User: The target is the Staphylococcus aureus UPF0738 protein SAHV_0999: MRLYINEIKIKDDILYCYTEDSIKGLSEVGQMLVDSDNYAFAYTLDDGKAYAYLIFVQETWTMLHENTTKKIIINDELELTEFHQELTYILDNIKGNNNYGKEFVATVEETFDIE

The starting binder is a nanobody: QVQLVESGGGLVQAGGSLRLSCAASGRNIIFLAMGWYRQAPGKQRELVAAITIDGRTEYGDFVKGRFTISRGNAKNTVYLQMNSLSVEDTAVYYCAASQELVGEGDDLGNVPYEYWGQGTQVTVSS

Computed backbone of the complex, before any changes:
């Protein structure tokens, strides 16, 4: 199940992220995955039976890059406690690794200001 | 960085069995799509077996039920059990891993694996 983040609001030290889908019964697993074909990162959740994925599409990346110290809260109810740590790890893995695809890697490096 | 080290290759008579291991570090294997590939001399590298983070598996057509991929989470290790081996299975076997989100209908042979081991030789004698 894929749950798309379609709005981000900043208030105080928090990024409030919203999906139109219900996240009731979901808890964080915390590992981030890459969707290089769709220019997105996926943060893993589960409901105790199956994985669900919070999808952070390319349109959200600049906001994420600019707010690396802020808490991430989904639909006013779920904090993603591993988000920034996982994003940092994934970006480091993508840097210079054209096995992810040259155009995707270049886009990520430009957006997140990676040398 | 994810690092992968294969072991368990060697010489075996046709009809025999081997169990290959791929020890991973840098990431818990339950969060990786994992695969085994092989390359025989003069041939292209080909998918042997793959497993997604949700446990879905796929096998190359030549496997025909003889091989099984599995995860040993306690040892952060992926296994390939190979039974009923034939001379045509002689190859270098490579472990591969990916952090790509793989959809339910996606062909696991088309996953862009970002990490590879150095390989282990399997030789099947007649």
């Amino acid at each position: 199940m894929r749950l798309y983040i379609n709005e981000i609001k900043i208030k105080d030290d928090i990024l409030y992220c919203y999906t139109e889908d219900s996240i009731k019964g979901l808890s964080e697993v915390g590992q981030m995955l890459v969707d290089s074909d769709n220019y997105a990162f996926a943060y893993t959740l589960d409901d105790g039976k199956a994985y669900a994925y919070l999808i952070f599409v390319q349109e959200t990346w600049t906001m994420l890059h600019e707010n690396t110290t802020k808490k991430i809260i989904i639909n006013d109810e779920l904090e993603l406690t591993e988000f920034h740590q996982e994003l940092t790890y994934i970006l480091d893995n993508i840097k210079g690794n054209n096995n992810y695809g040259k155009e995707f890697v270049a886009t990520v490096e430009e957006t997140f200001d990676i040398e | 960085q994810v690092q992968l080290v294969e072991s368990g290759g060697g010489l075996v008579q046709a009809g025999g069995s081997l169990r290959l291991s791929c020890a991973a570090s840098g990431r818990n294997i339950i969060f990786l799509a994992m695969g085994w590939y092989r390359q025989a001399p003069g041939k292209q590298r080909e998918l042997v077996a793959a497993i997604t983070i949700d446990g879905r598996t796929e096998y190359g057509d030549f496997v025909k039920g003889r091989f099984t991929i599995s995860r040993g989470n306690a040892k952060n290790t992926v296994y390939l059990q190979m039974n009923s081996l034939s001379v045509e299975d002689t190859a270098v076997y490579y472990c591969a891993a990916s952090q790509e989100l793989v959809g339910e209908g996606d062909d696991l042979g088309n996953v862009p694996y970002e990490y590879w081991g150095q390989g282990t030789q399997v030789t099947v004698s007649s």

Where is the site?

Model: The nanobody's CDR loops meet target strands around Q31–V34 and Y51–Y53, and helical residues including E86, Y89 and Y100. Numbering is sequential along each chain, not by an antibody scheme. All structures and binding effects here are computed predictions rather than measurements.

User: What does the binder substitution G26A do?

Model: Predicted binding is essentially unchanged. This CDR1 position loses its backbone hydrogen bond to target Y89, while binder I29 settles against that ring, perhaps compensating. The starting design remains the current lead.

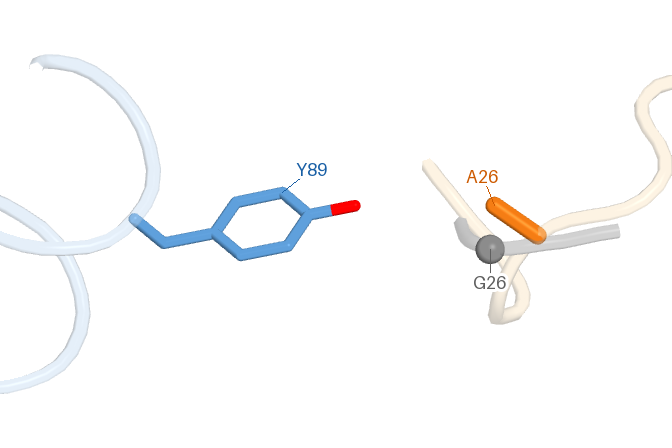
G26A beside target Y89, with the old side chain gray, the new one orange and target residues blue. Only one of the repeated predictions is pictured each time, with dashes for its possible hydrogen bonds; the text follows the consensus of the predictions, so the two can differ.

User: And Q99N+Y115H, in CDR3?

Model: The modelled interface improves, making this variant the current lead. The shorter binder N99 keeps the backbone pairing with target V34 and contact with target I90, and adds a hydrogen bond to target Y89. Position 115 trades packing against target N93 for another bond to that tyrosine. Both polar side chains may suit its hydroxyl, though this comparison cannot separate them.

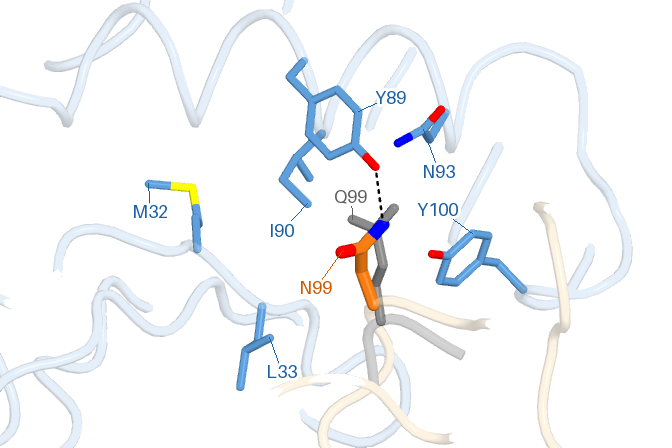
Q99N among target M32, Y89, I90 and N93.

User: What about N28M in CDR1?

Model: It slightly underperforms in silico. The backbone hydrogen bond to target Q31 disappears and the nanobody shifts, suggesting that long, nonpolar methionine fits this loop less well.

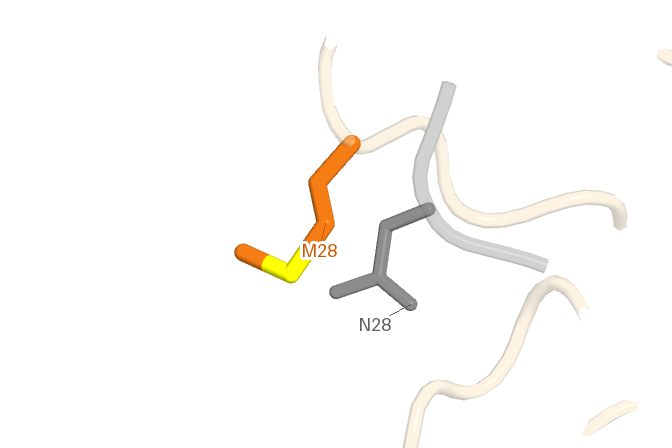
N28M, with the old binder overlaid on the new pose.

User: How does N28P+N99R+N110T+E114D fare?

Model: Predicted binding is weaker. In a shifted pose, binder R99 forms a salt bridge with target E86 while binder R27 loses its own, so the arginines may compete. Binder P28 loses hold of target Q31, although D114 hydrogen-bonds to target N93 and Y100. No single substitution can be blamed.

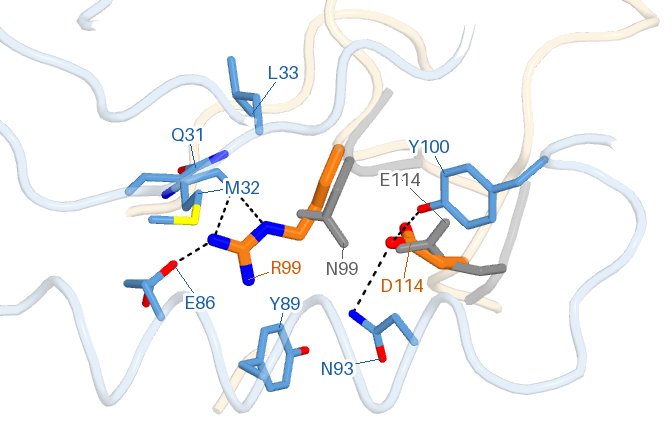
N99R+E114D with target E86, Y89, N93 and Y100.

User: What happens with R27L in CDR1?

Model: The modelled interface deteriorates. Arginine lies against target Q31 and Y89, hydrogen-bonds to the target M32 backbone and pairs with target E86. Leucine only grazes the first two, and probably lacks the reach and charge this spot favors.

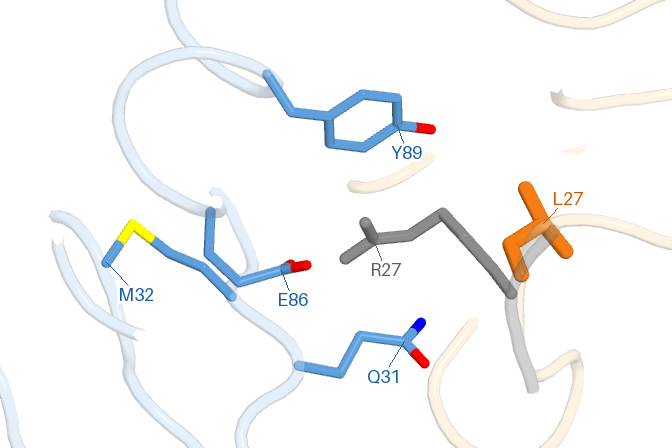
R27L with target Q31, M32, E86 and Y89.

User: And N28T?

Model: It performs about level with the current lead in silico and is not kept. The backbone hydrogen bond to target Q31 survives, so another small polar residue seems to preserve the loop's shape.

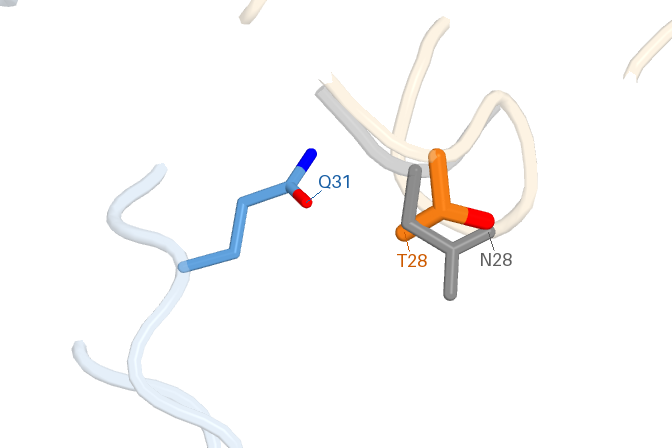
N28T beside target Q31.

User: What about R27L+L32T+I53M+Y113S, across all three CDRs?

Model: Predicted binding is far weaker. The nanobody has no reliable placement, so new contacts cannot be read. Removing binder R27 is already costly alone, and the other substitutions may compound that loss.

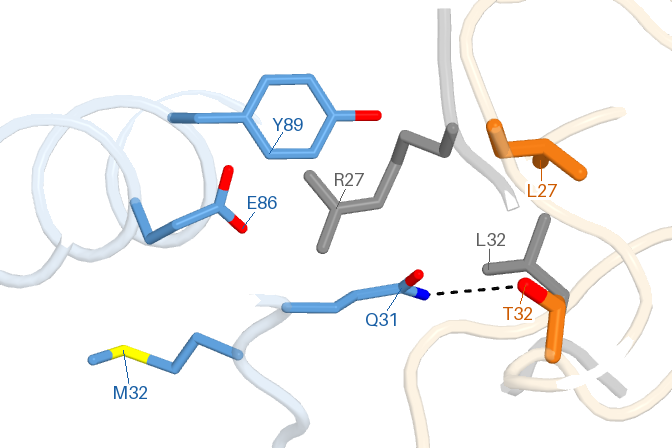
R27L+L32T with target Q31, M32, E86 and Y89.

User: How does N28T+H115Y compare?

Model: This variant underperforms in silico. Binder Y115 hydrogen-bonds to target Y89 and N93, but binder N99 loses its bond to target Y89, and binder R27 its bond to the target M32 backbone. Since N28T alone is neutral, tyrosine is the likelier cause.

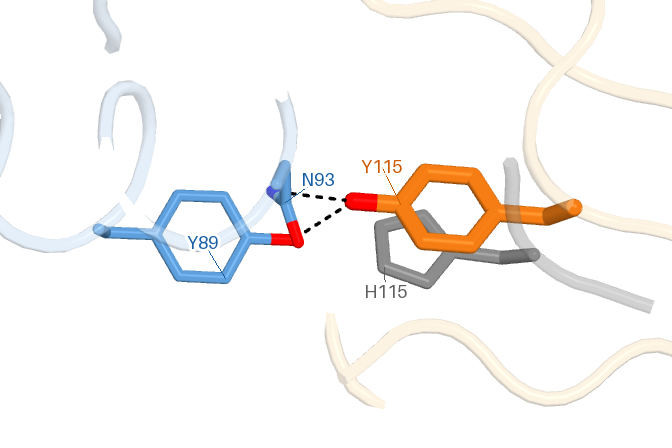
H115Y beside target Y89 and N93.

User: And H115Y alone?

Model: Predicted binding is weaker, which isolates a preference for histidine in this design. Tyrosine again adds a bond to target N93 while binder R27 and N99 lose the same bonds. The larger ring may disturb its neighbors, so an extra hydrogen bond need not be a net gain.

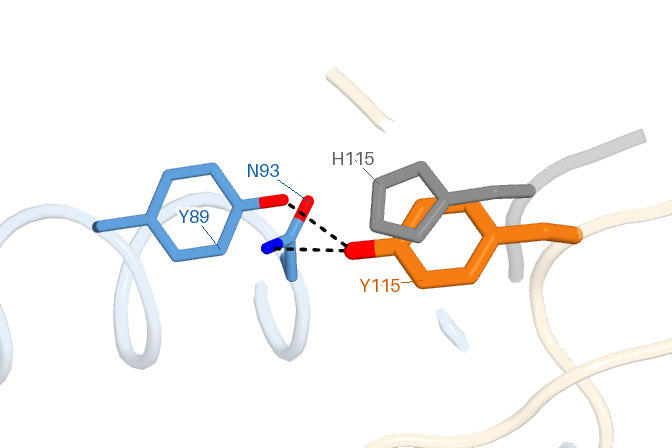
H115Y with target Y89 and N93.

User: What does L32M do in CDR1?

Model: It outperforms in silico and becomes the current lead. Both side chains merely brush target Q31, so direct contacts do not explain the gain. Binder V2 and H115 now rest against target Y89, hinting at an indirect adjustment.

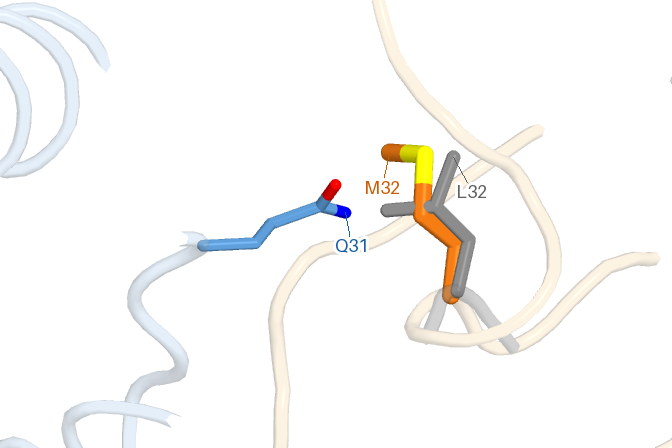
L32M beside target Q31.

User: What about N28P+N110T+E114D+H115Y?

Model: The modelled interface deteriorates. Proline loses the backbone bond to target Q31, and the shorter aspartate keeps target Y100 but lets go of target N93. With Y115 present, binder N99 again loses its bond to target Y89, which may explain part of the decline.

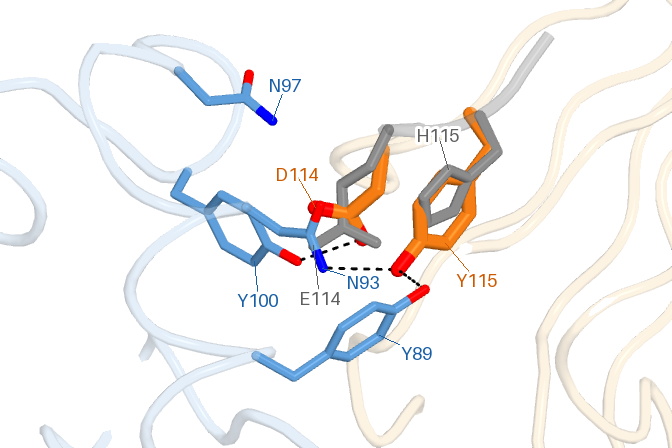
E114D+H115Y with target Y89, N93, N97 and Y100.

User: And I30E+F31P+I53L+N110T?

Model: Predicted binding is stronger, and all four substitutions enter the current lead. In CDR1, E30 adds a hydrogen bond to target Y51, while P31 keeps phenylalanine's contacts with target Q31 and Y51 but sheds V29 and T44. In CDR2, L53 also leans on target Y51, whereas T110 in CDR3 makes no lasting contact. Giving that tyrosine both a polar partner and nonpolar neighbors plausibly helps, but the credit belongs to the group.

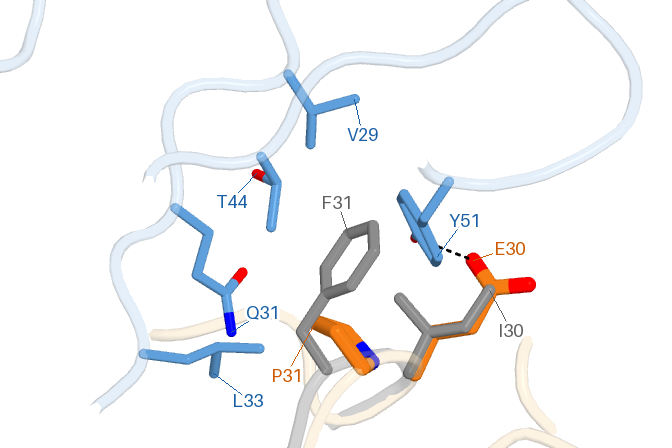
I30E+F31P with target V29, Q31, T44 and Y51.

User: How does R27V+E30K+P31Y+E100H fare?

Model: It underperforms by a wide margin in silico. Valine gives up the salt bridge to target E86, and lysine the hydrogen bond to target Y51. In CDR3, H100 touches target D35 but loses glutamate's bonds to target S36. Any relief from removing a negative charge near target D35 and D37 appears outweighed.

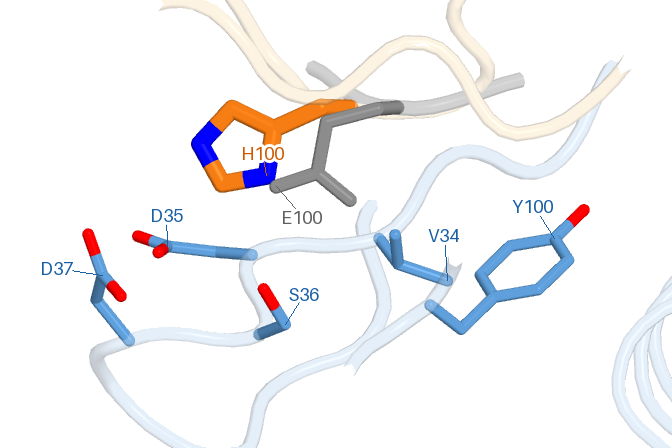
E100H near target D35, S36 and D37.

User: What about N28T+E30I+P31F+N99Q?

Model: The modelled interface deteriorates sharply. Binder I30 cannot supply glutamate's hydrogen bond to target Y51. The longer binder Q99 bonds to target Q31 and the target M32 backbone instead of target Y89, while binder R27 loses that backbone partner. Glutamine may be intruding on arginine's place.

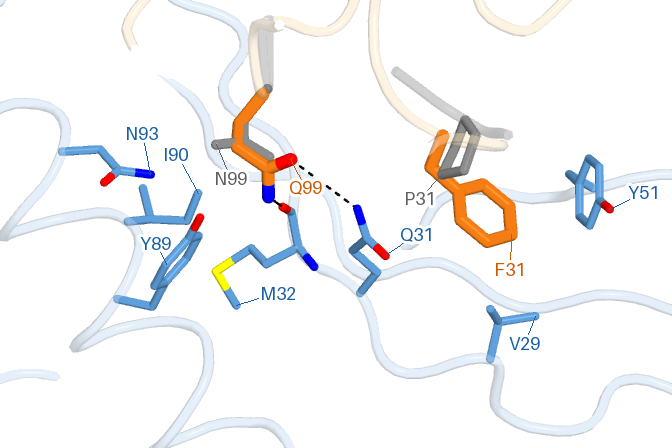
P31F+N99Q with target Q31, M32, Y51 and Y89.

User: And E30W+L53D+N99M+E114L?

Model: Predicted binding is much weaker. Tryptophan, methionine and leucine all find packing partners, but hydrogen bonds from those positions to target Y51, Y89 and Y100 vanish. Binder D53 gains one to target Y53. Nonpolar bulk seems a poor replacement for polar partners to these tyrosines.

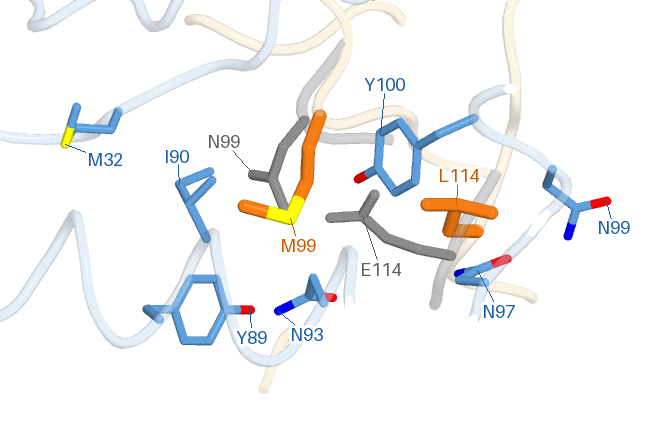
N99M+E114L with target Y89, I90, N93 and Y100.

User: What happens with E30I+N99R+E100I+L101V?

Model: This variant heavily underperforms in silico, with no dependable binding geometry. In the current lead, binder N99 and L101 pair with the target V34 backbone while E100 holds target S36. Replacing all three may disrupt that strand-like pairing.

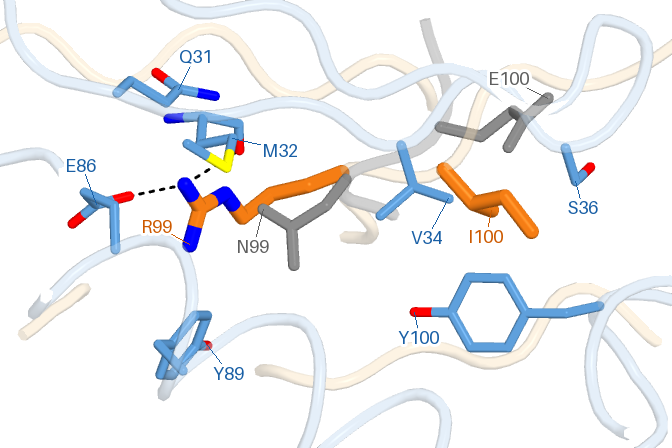
N99R+E100I with target V34, S36, E86 and Y89.

User: How about M32T+L101Q?

Model: Predicted binding is far weaker, and the nanobody's position becomes uncertain. Binder L101 normally covers target L33 and Y53, a hydrophobic patch that glutamine probably suits poorly. However, both variants carrying binder T32 lack a reliable pose, so either substitution could be responsible.

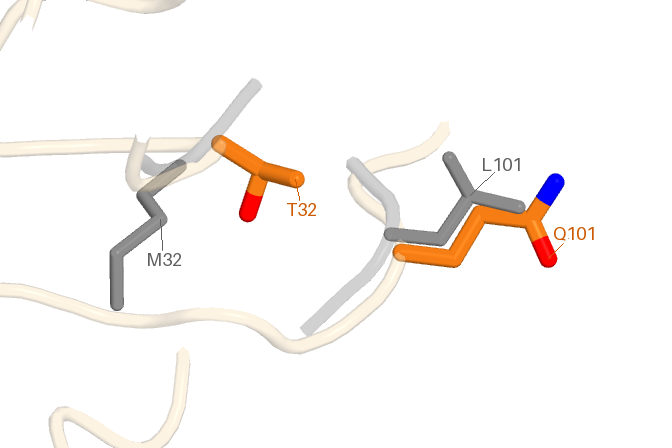
M32T+L101Q, with the old binder overlaid on the new pose.

User: And R27Y?

Model: The modelled interface deteriorates greatly. Tyrosine retains none of arginine's contacts, the nanobody shifts, and binder E30 leaves target Y51. Together with R27L, this suggests that neither aromatic nor aliphatic bulk replaces a long, positively charged hydrogen-bond donor.

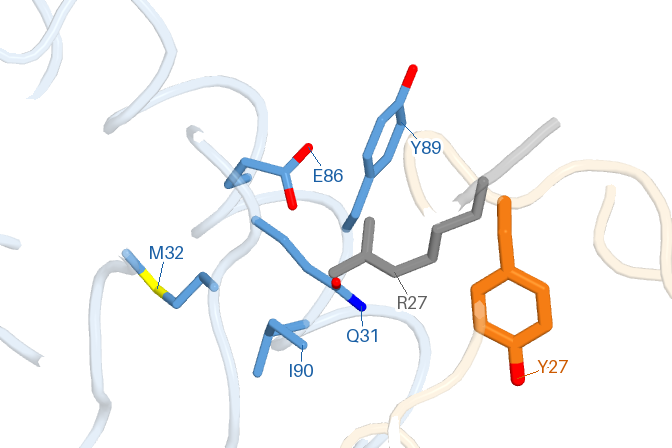
R27Y with target Q31, M32, E86 and Y89.

User: Which design is best overall?

Model: The one carrying I30E+F31P+L32M+I53L+Q99N+N110T+Y115H. Its predicted binding is far stronger than the starting design's, and its interface is modelled with confidence.

Its sequence is: QVQLVESGGGLVQAGGSLRLSCAASGRNIEPMAMGWYRQAPGKQRELVAAITLDGRTEYGDFVKGRFTISRGNAKNTVYLQMNSLSVEDTAVYYCAASNELVGEGDDLGTVPYEHWGQGTQVTVSS

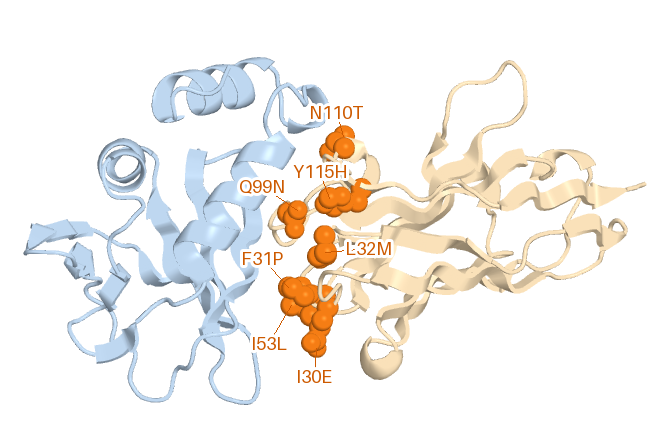
The final complex, with the target pale blue, the binder pale orange and side chains that differ from the start as orange spheres.

User: What does this target want from a binder?

Model: The predictions favor arginine at binder position 27, linking target E86, Y89 and the M32 backbone. In CDR3, they favor backbone pairing with target V34 through binder N99 and L101, with compact polar side chains, N99 and H115, bonding to target Y89. A small polar residue suits binder position 28, and methionine beats leucine at 32 for unclear reasons.

Other preferences rest on combined substitutions and are less certain. They include leucine at 101 against target L33 and Y53, and glutamates at 30, 100 and 114 bonding to target Y51, S36 and Y100 respectively. Binder P31 and L53 supply nonpolar contact around target Y51.

The predictions disfavor hydrophobic replacements for binder R27, tyrosine at 115, and combinations that lengthen residue 99 or trade hydrogen bonds for nonpolar bulk. A new contact is best judged alongside whatever its neighbors lose.